# Editing a minibinder against halocyanin

The target is halocyanin, a blue copper protein from Halobacteria.

Target sequence: MERRQVLKTAGILATGGVTGLAGCSSSGNGDGGGEPTTTETQETAGGSGDSNTVMMVTDGSEYYFDPIGLFIESGETVTFEIQSGSHSATAYKEGTSSASVTRIPESAETFNSETLSEQGATFEHTFETTGTYDYFCIPHKTLGMVGRIVVGEPGGPAEGSMPPDGDVPESQTIVDQGSVSYSSFSG

Starting binder sequence: SSSSEEERQKAEDAFLERFQDDYLKRNAKKGKKEAAEDFEPELEKALKEFRAAWAAAASSSSS

Here is the predicted structure of the unmutated complex.
């Protein structure tokens, strides 16, 4: 019982009262044409430099994905990379490896990297279907090595519960933060 | 060729599941941290031995 419930660290930079702008008094101002709707939305995705890499890690007696929660857009590719140890990235889809439940969107493509053991080895998967994808590491499943990727927005059979083998961040937290590091999640 | 590799992967995945279940049963009395510390060395040894045995069997089966 001494979990300390560290999960709720808010990590918010102690911005307690900083919601200073947050009072956002909804002061219905700023509506006028002052808002630049000239959305030069040329978000050159290539220019962001964001890395969709999930490291697979053995650190002492801890075995984990980092970030343990990751938000991506539909059509983006995630790279799973061995930092240390032997690991896999394997979707919770009945019929895939030892998965006994389905926790990816019903129409989503499953994935299984198999167990990789060389430092720096990678496996890539491109996520097309929107929704929430839970996955696990085959050799460390019963030790709680699980992760979650949210594609576009939360959805599907993973919502509303945790994987049977361990805990992952709530999907909305992943969306709100973009990624949730293992250390931030575990405490 | 590729069907043989699928069989190997499937067998390896099943082996890893049995290994971790057996390990946890054998170590049920240890503290959680101690059991987790010993897990990885035993896993690495077991996986290496599995892969070596698979390779030896494949070469003698010649299928």
């Amino acid at each position: 019982m001494e979990r300390r419930q560290v999960l709720k660290t808010a990590g918010i930079l102690a911005t307690g009262g900083v919601t200073g702008l947050a009072g956002c008094s909804s002061s219905g101002n700023g509506d006028g044409g002052g808002e630049p709707t000239t959305t030069e939305t040329q978000e050159t995705a290539g220019g962001s430099g964001d890395s969709n890499t999930v490291m697979m890690v053995t650190d002492g007696s801890e075995y984990y994905f980092d970030p343990i929660g990751l938000f991506i857009e539909s059509g983006e590719t995630v790279t799973f990379e061995i930092q240390s140890g032997s690991h896999s990235a394997t979707a919770y889809k009945e019929g895939t490896s030892s998965a006994s439940v389905t926790r990816i969107p019903e129409s989503a493509e499953t994935f299984n990297s198999e167990t990789l053991s060389e430092q720096g080895a990678t496996f890539e998967h491109t996520f097309e279907t929107t929704g929430t994808y839970d996955y696990f590491c085959i050799p460390h499943k019963t030790l709680g090595m699980v992760g979650r990727i949210v594609v576009g927005e939360p959805g599907g059979p993973a919502e509303g519960s945790m994987p049977p083998d361990g805990d992952v961040p709530e999907s909305q937290t992943i969306v709100d933060q973009g990624s949730v590091s293992y250390s931030s999640f575990s405490g | 060729s590729s069907s043989s590799e699928e069989e190997r992967q499937k067998a390896e995945d099943a082996f890893l599941e049995r290994f971790q279940d057996d390990y946890l049963k054998r170590n049920a009395k240890k503290g959680k941290k101690e059991a987790a510390e010993d897990f990885e060395p035993e896993l690495e040894k077991a996986l290496k031995e599995f892969r070596a045995a698979w390779a030896a069997a494949a070469s003698s089966s010649s299928s």

The site consists mostly of target loops, with a few strand residues and a helical stretch from Lys141 to Leu143. The 63-residue binder lays two helices across it. The first runs from target Glu114 past Ile138 to Thr142, and the second from target Ser61 and Tyr63 past His140 to Thr115.

All structures here are predicted, and every verdict on binding is computed from them rather than measured. Each round edits the best binder so far, called the incumbent.

## Round 1

Problem: Binder Glu40, on the second helix, rests against target Thr58 and Tyr63 and hydrogen-bonds to His140. Evaluate Glu40→Met: is the predicted binding better, worse or equivalent?

Solution: Worse, so the starting design stays. The variant cannot be placed reliably on the target. Methionine has similar reach but lacks the carboxylate, so the loss of a polar tip is a likely cause.

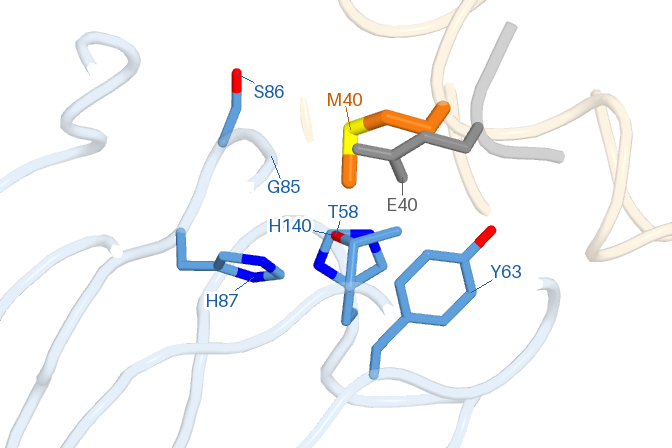
Glu40→Met near target Thr58, Tyr63 and His140, with the old side chain gray, the new one orange and target residues blue. Dashes in these pictures mark polar contacts in a single prediction; the text goes by what most predictions agree on, which may be fewer bonds.

## Round 2

Problem: Glu40→Gln turns the carboxylate that bonds to target His140 into a neutral amide. Is this variant predicted to bind worse than the incumbent?

Solution: No, it is about equivalent, and the incumbent stays. Gln40 retains only the packing against target Thr58, while binder Glu37 gains contact with target Ser61. The negative charge seems dispensable if the side chain remains polar.

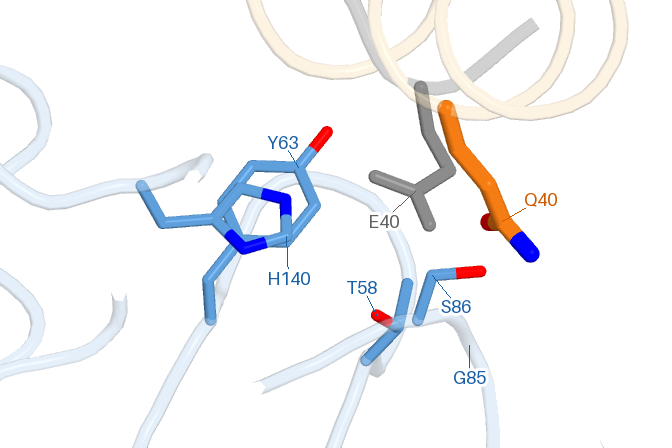
Glu40→Gln beside target Thr58, Tyr63 and His140.

## Round 3

Problem: Glu40→Leu puts a branched hydrocarbon where glutamate meets target Thr58, Tyr63 and His140. Say what this does to the modelled interaction.

Solution: It loosens the interaction greatly, and Glu40 stays. No trustworthy bound arrangement emerges. Together with methionine and glutamine, leucine suggests that this polar patch resists being covered by a nonpolar side chain.

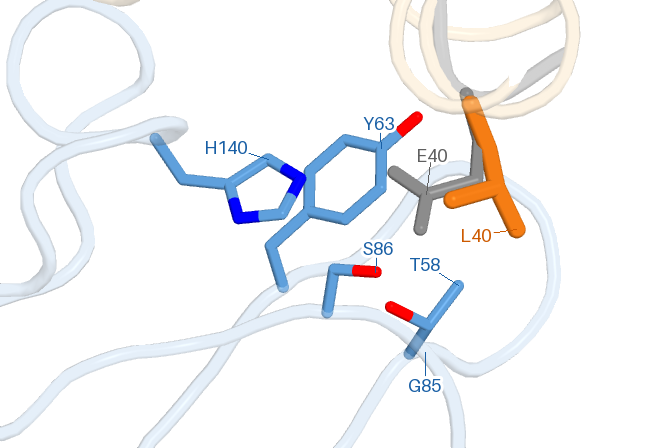
Glu40→Leu, overlaid on the earlier design's pose, near target Thr58, Tyr63 and His140.

## Round 4

Problem: Binder Phe39, on the second helix, lies against target His140 and Leu143. Which direction does the predicted affinity move with Phe39→Tyr?

Solution: Upward, and the variant becomes the incumbent. Tyr39 keeps both contacts, presses against target Pro139 and hydrogen-bonds to its backbone. Binder Glu40 also gains a hydrogen bond to target Thr58. The added hydroxyl probably anchors a ring that already fits.

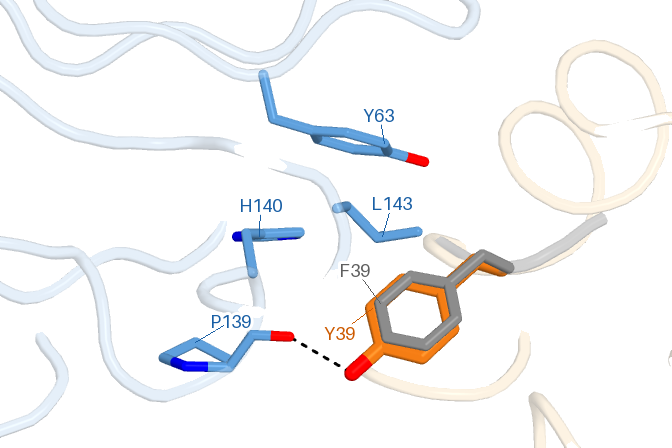
Phe39→Tyr with target Pro139, His140 and Leu143.

## Round 5

Problem: Binder Leu24, on the first helix, only grazes target Thr142 and Leu143. Evaluate Leu24→Phe: should we expect a better, worse or equivalent binder?

Solution: A better binder is predicted, and the edit is kept. Phe24 packs against both residues, probably because its larger ring spans a gap that leucine leaves. Elsewhere, binder Arg51 gains a hydrogen bond to target Ser117, and binder Glu12 no longer sits near the like charge of target Glu114.

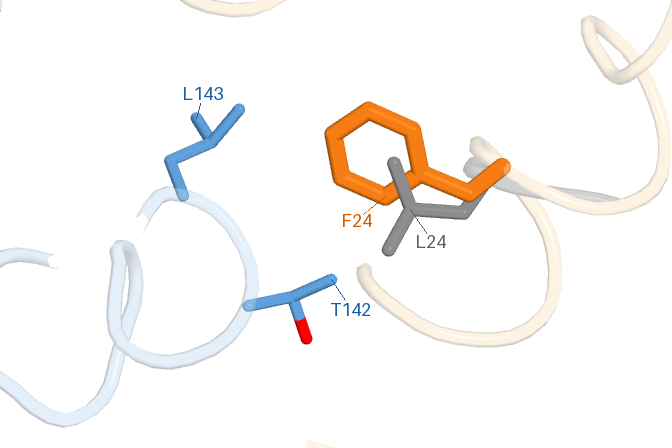
Leu24→Phe beside target Thr142 and Leu143.

## Round 6

Problem: Binder Glu37, on the second helix, leans on target Ser61. Is the charge-reversed Glu37→Arg variant computed to bind worse than the incumbent?

Solution: No, it is better, and Arg37 carries forward. It merely brushes target Ser61 and Tyr63, so the contacts do not explain the gain. A longer-range electrostatic effect is one possibility.

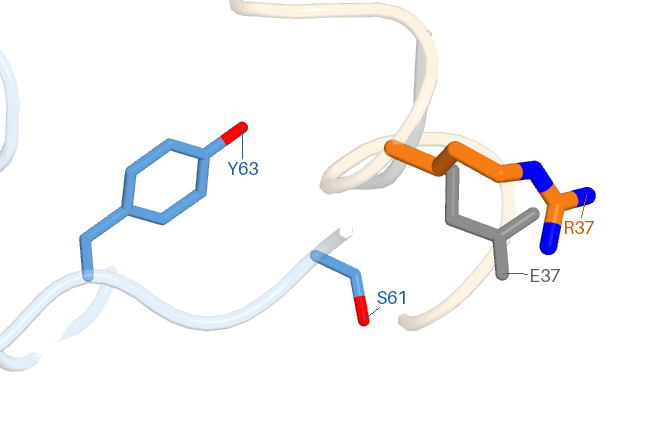
Glu37→Arg near target Ser61 and Tyr63.

## Round 7

Problem: Binder Lys25, on the first helix, makes no lasting contact with the target. Say what Lys25→Arg does to the predicted interaction.

Solution: Nothing notable; the interaction holds, and Lys25 stays. Arginine does not engage the target either, so exchanging one positive side chain for another presumably leaves the interface undisturbed.

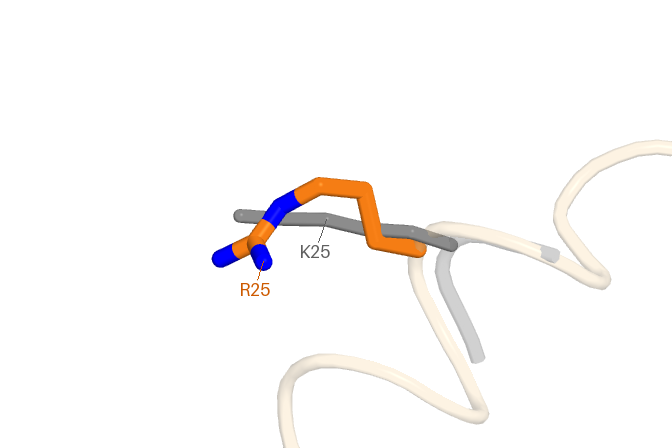
Lys25→Arg, with no target residue close enough to draw.

## Round 8

Problem: Four edits come together: Ala28→Ser, Glu40→Gln, Leu47→Ile and Ala57→Leu. Binder Ala28, in a loop, and Ala57, on the second helix, have no steady partners on the target. Binder Leu47, on that same helix, skims target Ser86, Thr115 and Ser117. Binder Glu40 packs against target Thr58 and Tyr63 and hydrogen-bonds to Thr58, His140 and the Ser86 backbone. Which direction does the predicted affinity move?

Solution: Upward, and all four edits enter the incumbent. Ser28 and Leu57 remain out of contact, Ile47 skims the same residues, and Gln40 keeps only the packing against target Thr58.

Binder Gln20 gains contact with target His140, and binder Arg37 with target Ser61. Meanwhile, binder Leu16 loses its packing against target Ile138 and Pro139, as does binder Phe24 against target Thr142. These mixed changes do not explain the improvement, and no single edit can take the credit. Glu40→Gln alone is about neutral in the earlier design of round 2.

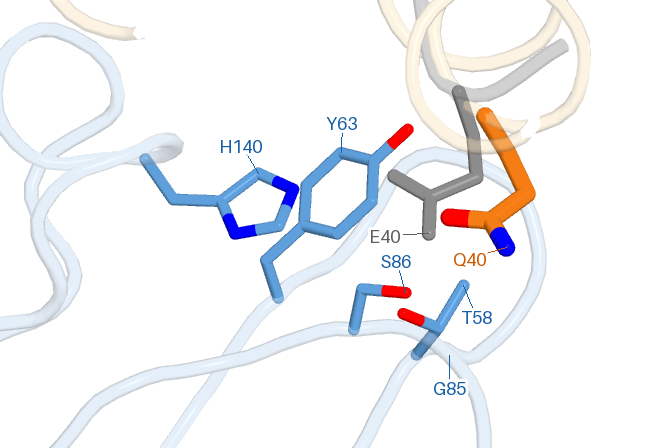
Glu40→Gln among target Thr58, Tyr63, Ser86 and His140.

## Round 9

Problem: Binder Ala52, on the second helix, has no persistent target contact. Evaluate Ala52→Arg: is the modelled binding better, worse or equivalent?

Solution: About equivalent, so Ala52 stays. Even the long arginine finds no partner, which suggests that this position lies outside the interface.

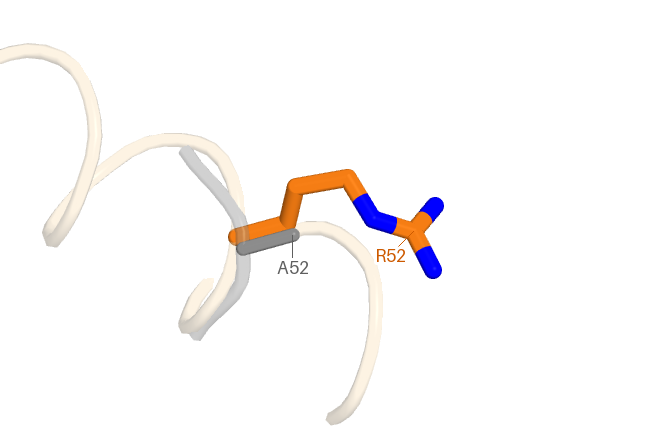
Ala52→Arg, with no target residue near enough to show.

## Round 10

Problem: Binder Glu17, on the first helix, hydrogen-bonds to target Ser98, packs against Ser98 and Ile138, and forms a salt bridge with Lys141. Is the Glu17→Val variant expected to bind worse than the incumbent?

Solution: No, it is about equivalent, and the incumbent stays. Val17 gives up both polar interactions and only just reaches target Ser98 and Ile138. Those interactions may be worth little overall, since a charged group must shed favorable contacts with water to form them.

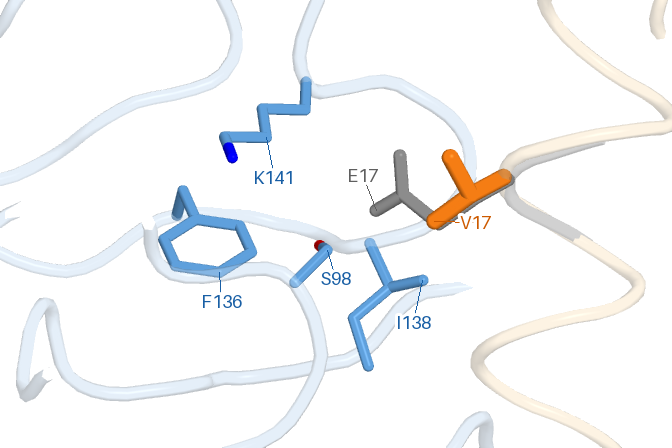
Glu17→Val near target Ser98, Ile138 and Lys141.

## Round 11

Problem: Binder Ile47 lightly touches target Ser86, Thr115 and Ser117. Say what Ile47→Tyr does to the computed interaction.

Solution: It loosens the interaction greatly, so Ile47 stays. Tyr47 packs against target Thr115 and hydrogen-bonds to its backbone, and binder Tyr39 gains packing against target Pro139. However, binder Gln20 loses contact with that proline, and binder Glu44 loses its hydrogen bonds to the side chain and backbone of target Ser86. The bulky ring plausibly makes its own contacts at the expense of more valuable ones.

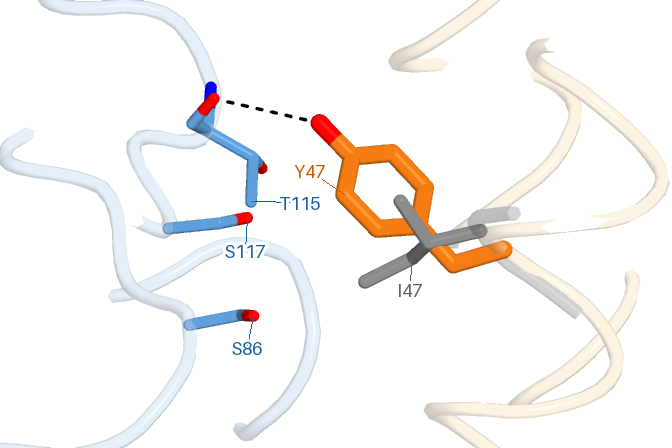
Ile47→Tyr near target Ser86, Thr115 and Ser117, with the old binder overlaid on the new pose.

## Round 12

Problem: Binder Phe24 now rests against target Leu143. Which direction does the predicted affinity move with Phe24→Thr?

Solution: Downward, and Phe24 stays. Thr24 loses target Leu143 and scarcely reaches Thr142. As with leucine in round 5, a smaller side chain seems unable to bridge the distance to this target helix.

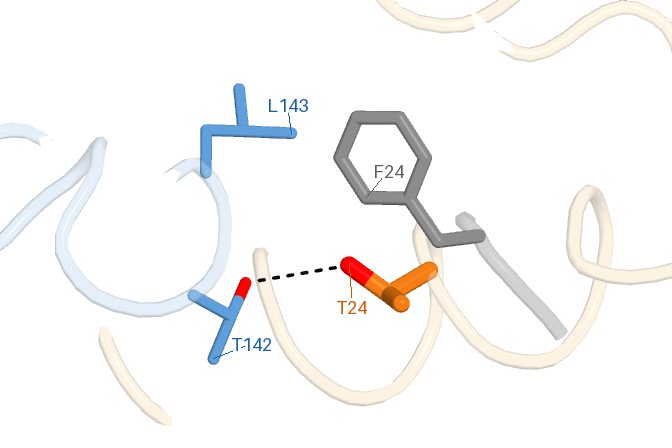
Phe24→Thr beside target Thr142 and Leu143.

## Round 13

Problem: On the first helix, binder Gln9 hydrogen-bonds to the backbone of target Asn112 and lies against Glu114. Binder Asp13 hydrogen-bonds to target Ser97 and Asn112 and packs against Ile138. Binder Glu17 engages target Ser98, Ile138 and Lys141, while binder Ile47 grazes target Ser86, Thr115 and Ser117. Evaluate Gln9→Leu, Asp13→Asn, Glu17→Ile and Ile47→His together: is the predicted binding better, worse or equivalent?

Solution: Far worse, and none is kept. The variant's placement is too uncertain to read contacts from. Disturbed hydrogen bonds at positions 9 and 13, or another ring at 47, could be responsible. The tolerance of valine makes position 17 a less likely cause, but no edit is isolated.

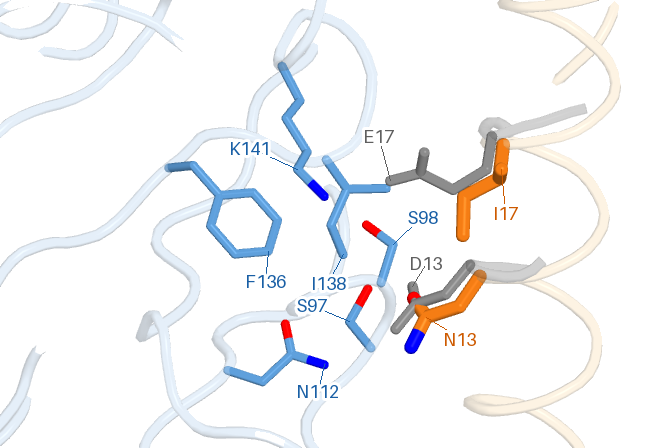
Glu17→Ile and Asp13→Asn near target Ser97, Ser98, Asn112, Ile138 and Lys141.

## Round 14

Problem: Binder Arg37 now lies against target Gly60 and Ser61. Is the Arg37→Ile variant predicted to bind worse than the incumbent?

Solution: No, it is about equivalent, and Arg37 stays. Ile37 covers the same loop residues without a charge. The gain in round 6 may therefore owe more to removing glutamate than to adding a positive charge.

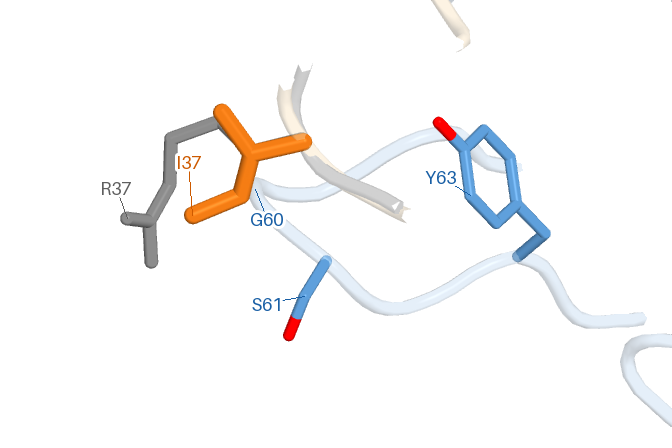
Arg37→Ile with target Gly60, Ser61 and Tyr63.

## Round 15

Problem: Binder Glu17 contacts target Ser98 and Ile138 and pairs its charge with Lys141. Say what Glu17→Met does to the modelled interaction.

Solution: Nothing notable; the interaction holds, and Glu17 stays. Met17 packs against all three residues without the hydrogen bond or salt bridge. Binder Gln20 gains a hydrogen bond to the backbone of target Pro139, while binder Gln9 loses its bond to that of target Asn112. As with valine, the salt bridge appears optional.

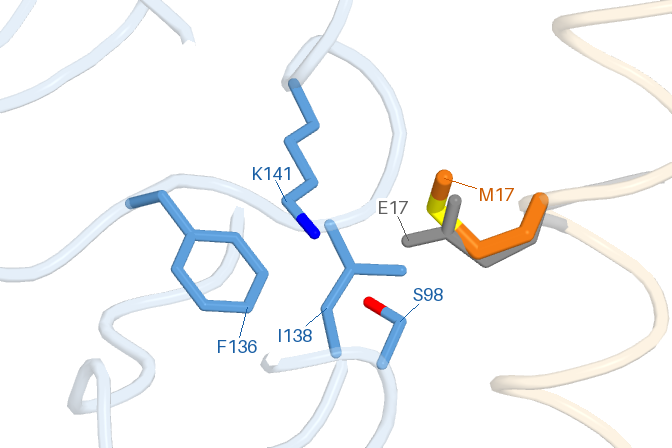
Glu17→Met near target Ser98, Ile138 and Lys141.

## The final design

The best design overall is the incumbent from round 8, which is predicted to bind far better than the start. It carries Leu24→Phe, Ala28→Ser, Glu37→Arg, Phe39→Tyr, Glu40→Gln, Leu47→Ile and Ala57→Leu.

Final binder sequence: SSSSEEERQKAEDAFLERFQDDYFKRNSKKGKKEAARDYQPELEKAIKEFRAAWAALASSSSS

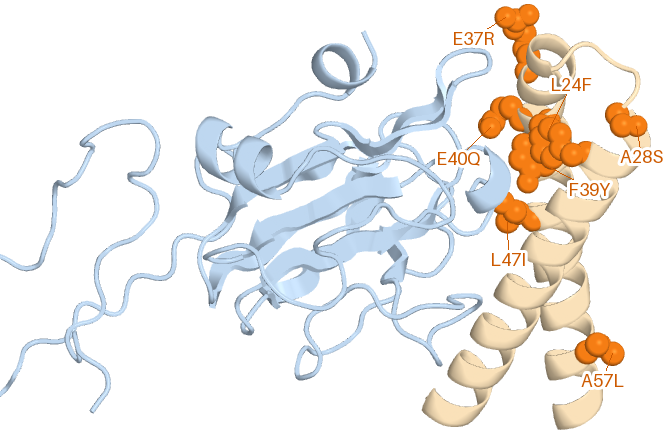
The final complex, with the target pale blue, the binder pale orange and side chains that differ from the start as orange spheres.

## What halocyanin wants from a binder

The predictions favor aromatic side chains around target Leu143: phenylalanine at binder position 24 for reach, and tyrosine at 39 for packing and a hydrogen bond to the target Pro139 backbone. They also favor polar glutamate or glutamine at binder position 40, a moderately sized aliphatic residue at 47, and arginine or isoleucine at 37.

The modelled interface further rests on hydrogen bonds from binder Gln9, Asp13, Gln20, Glu44 and Arg51, packing by binder Leu16, Ala36 and Leu43, and a salt bridge from binder Arg8 to target Glu114. None of these is edited alone, so their individual worth is unknown. Binder position 17 accepts glutamate, valine or methionine, and arginine at 25 or 52 changes little.

The predictions favor avoiding methionine or leucine at binder position 40, a small side chain at 24, glutamate at 37 and tyrosine at 47, where new contacts come with the loss of the hydrogen bonds to target Ser86.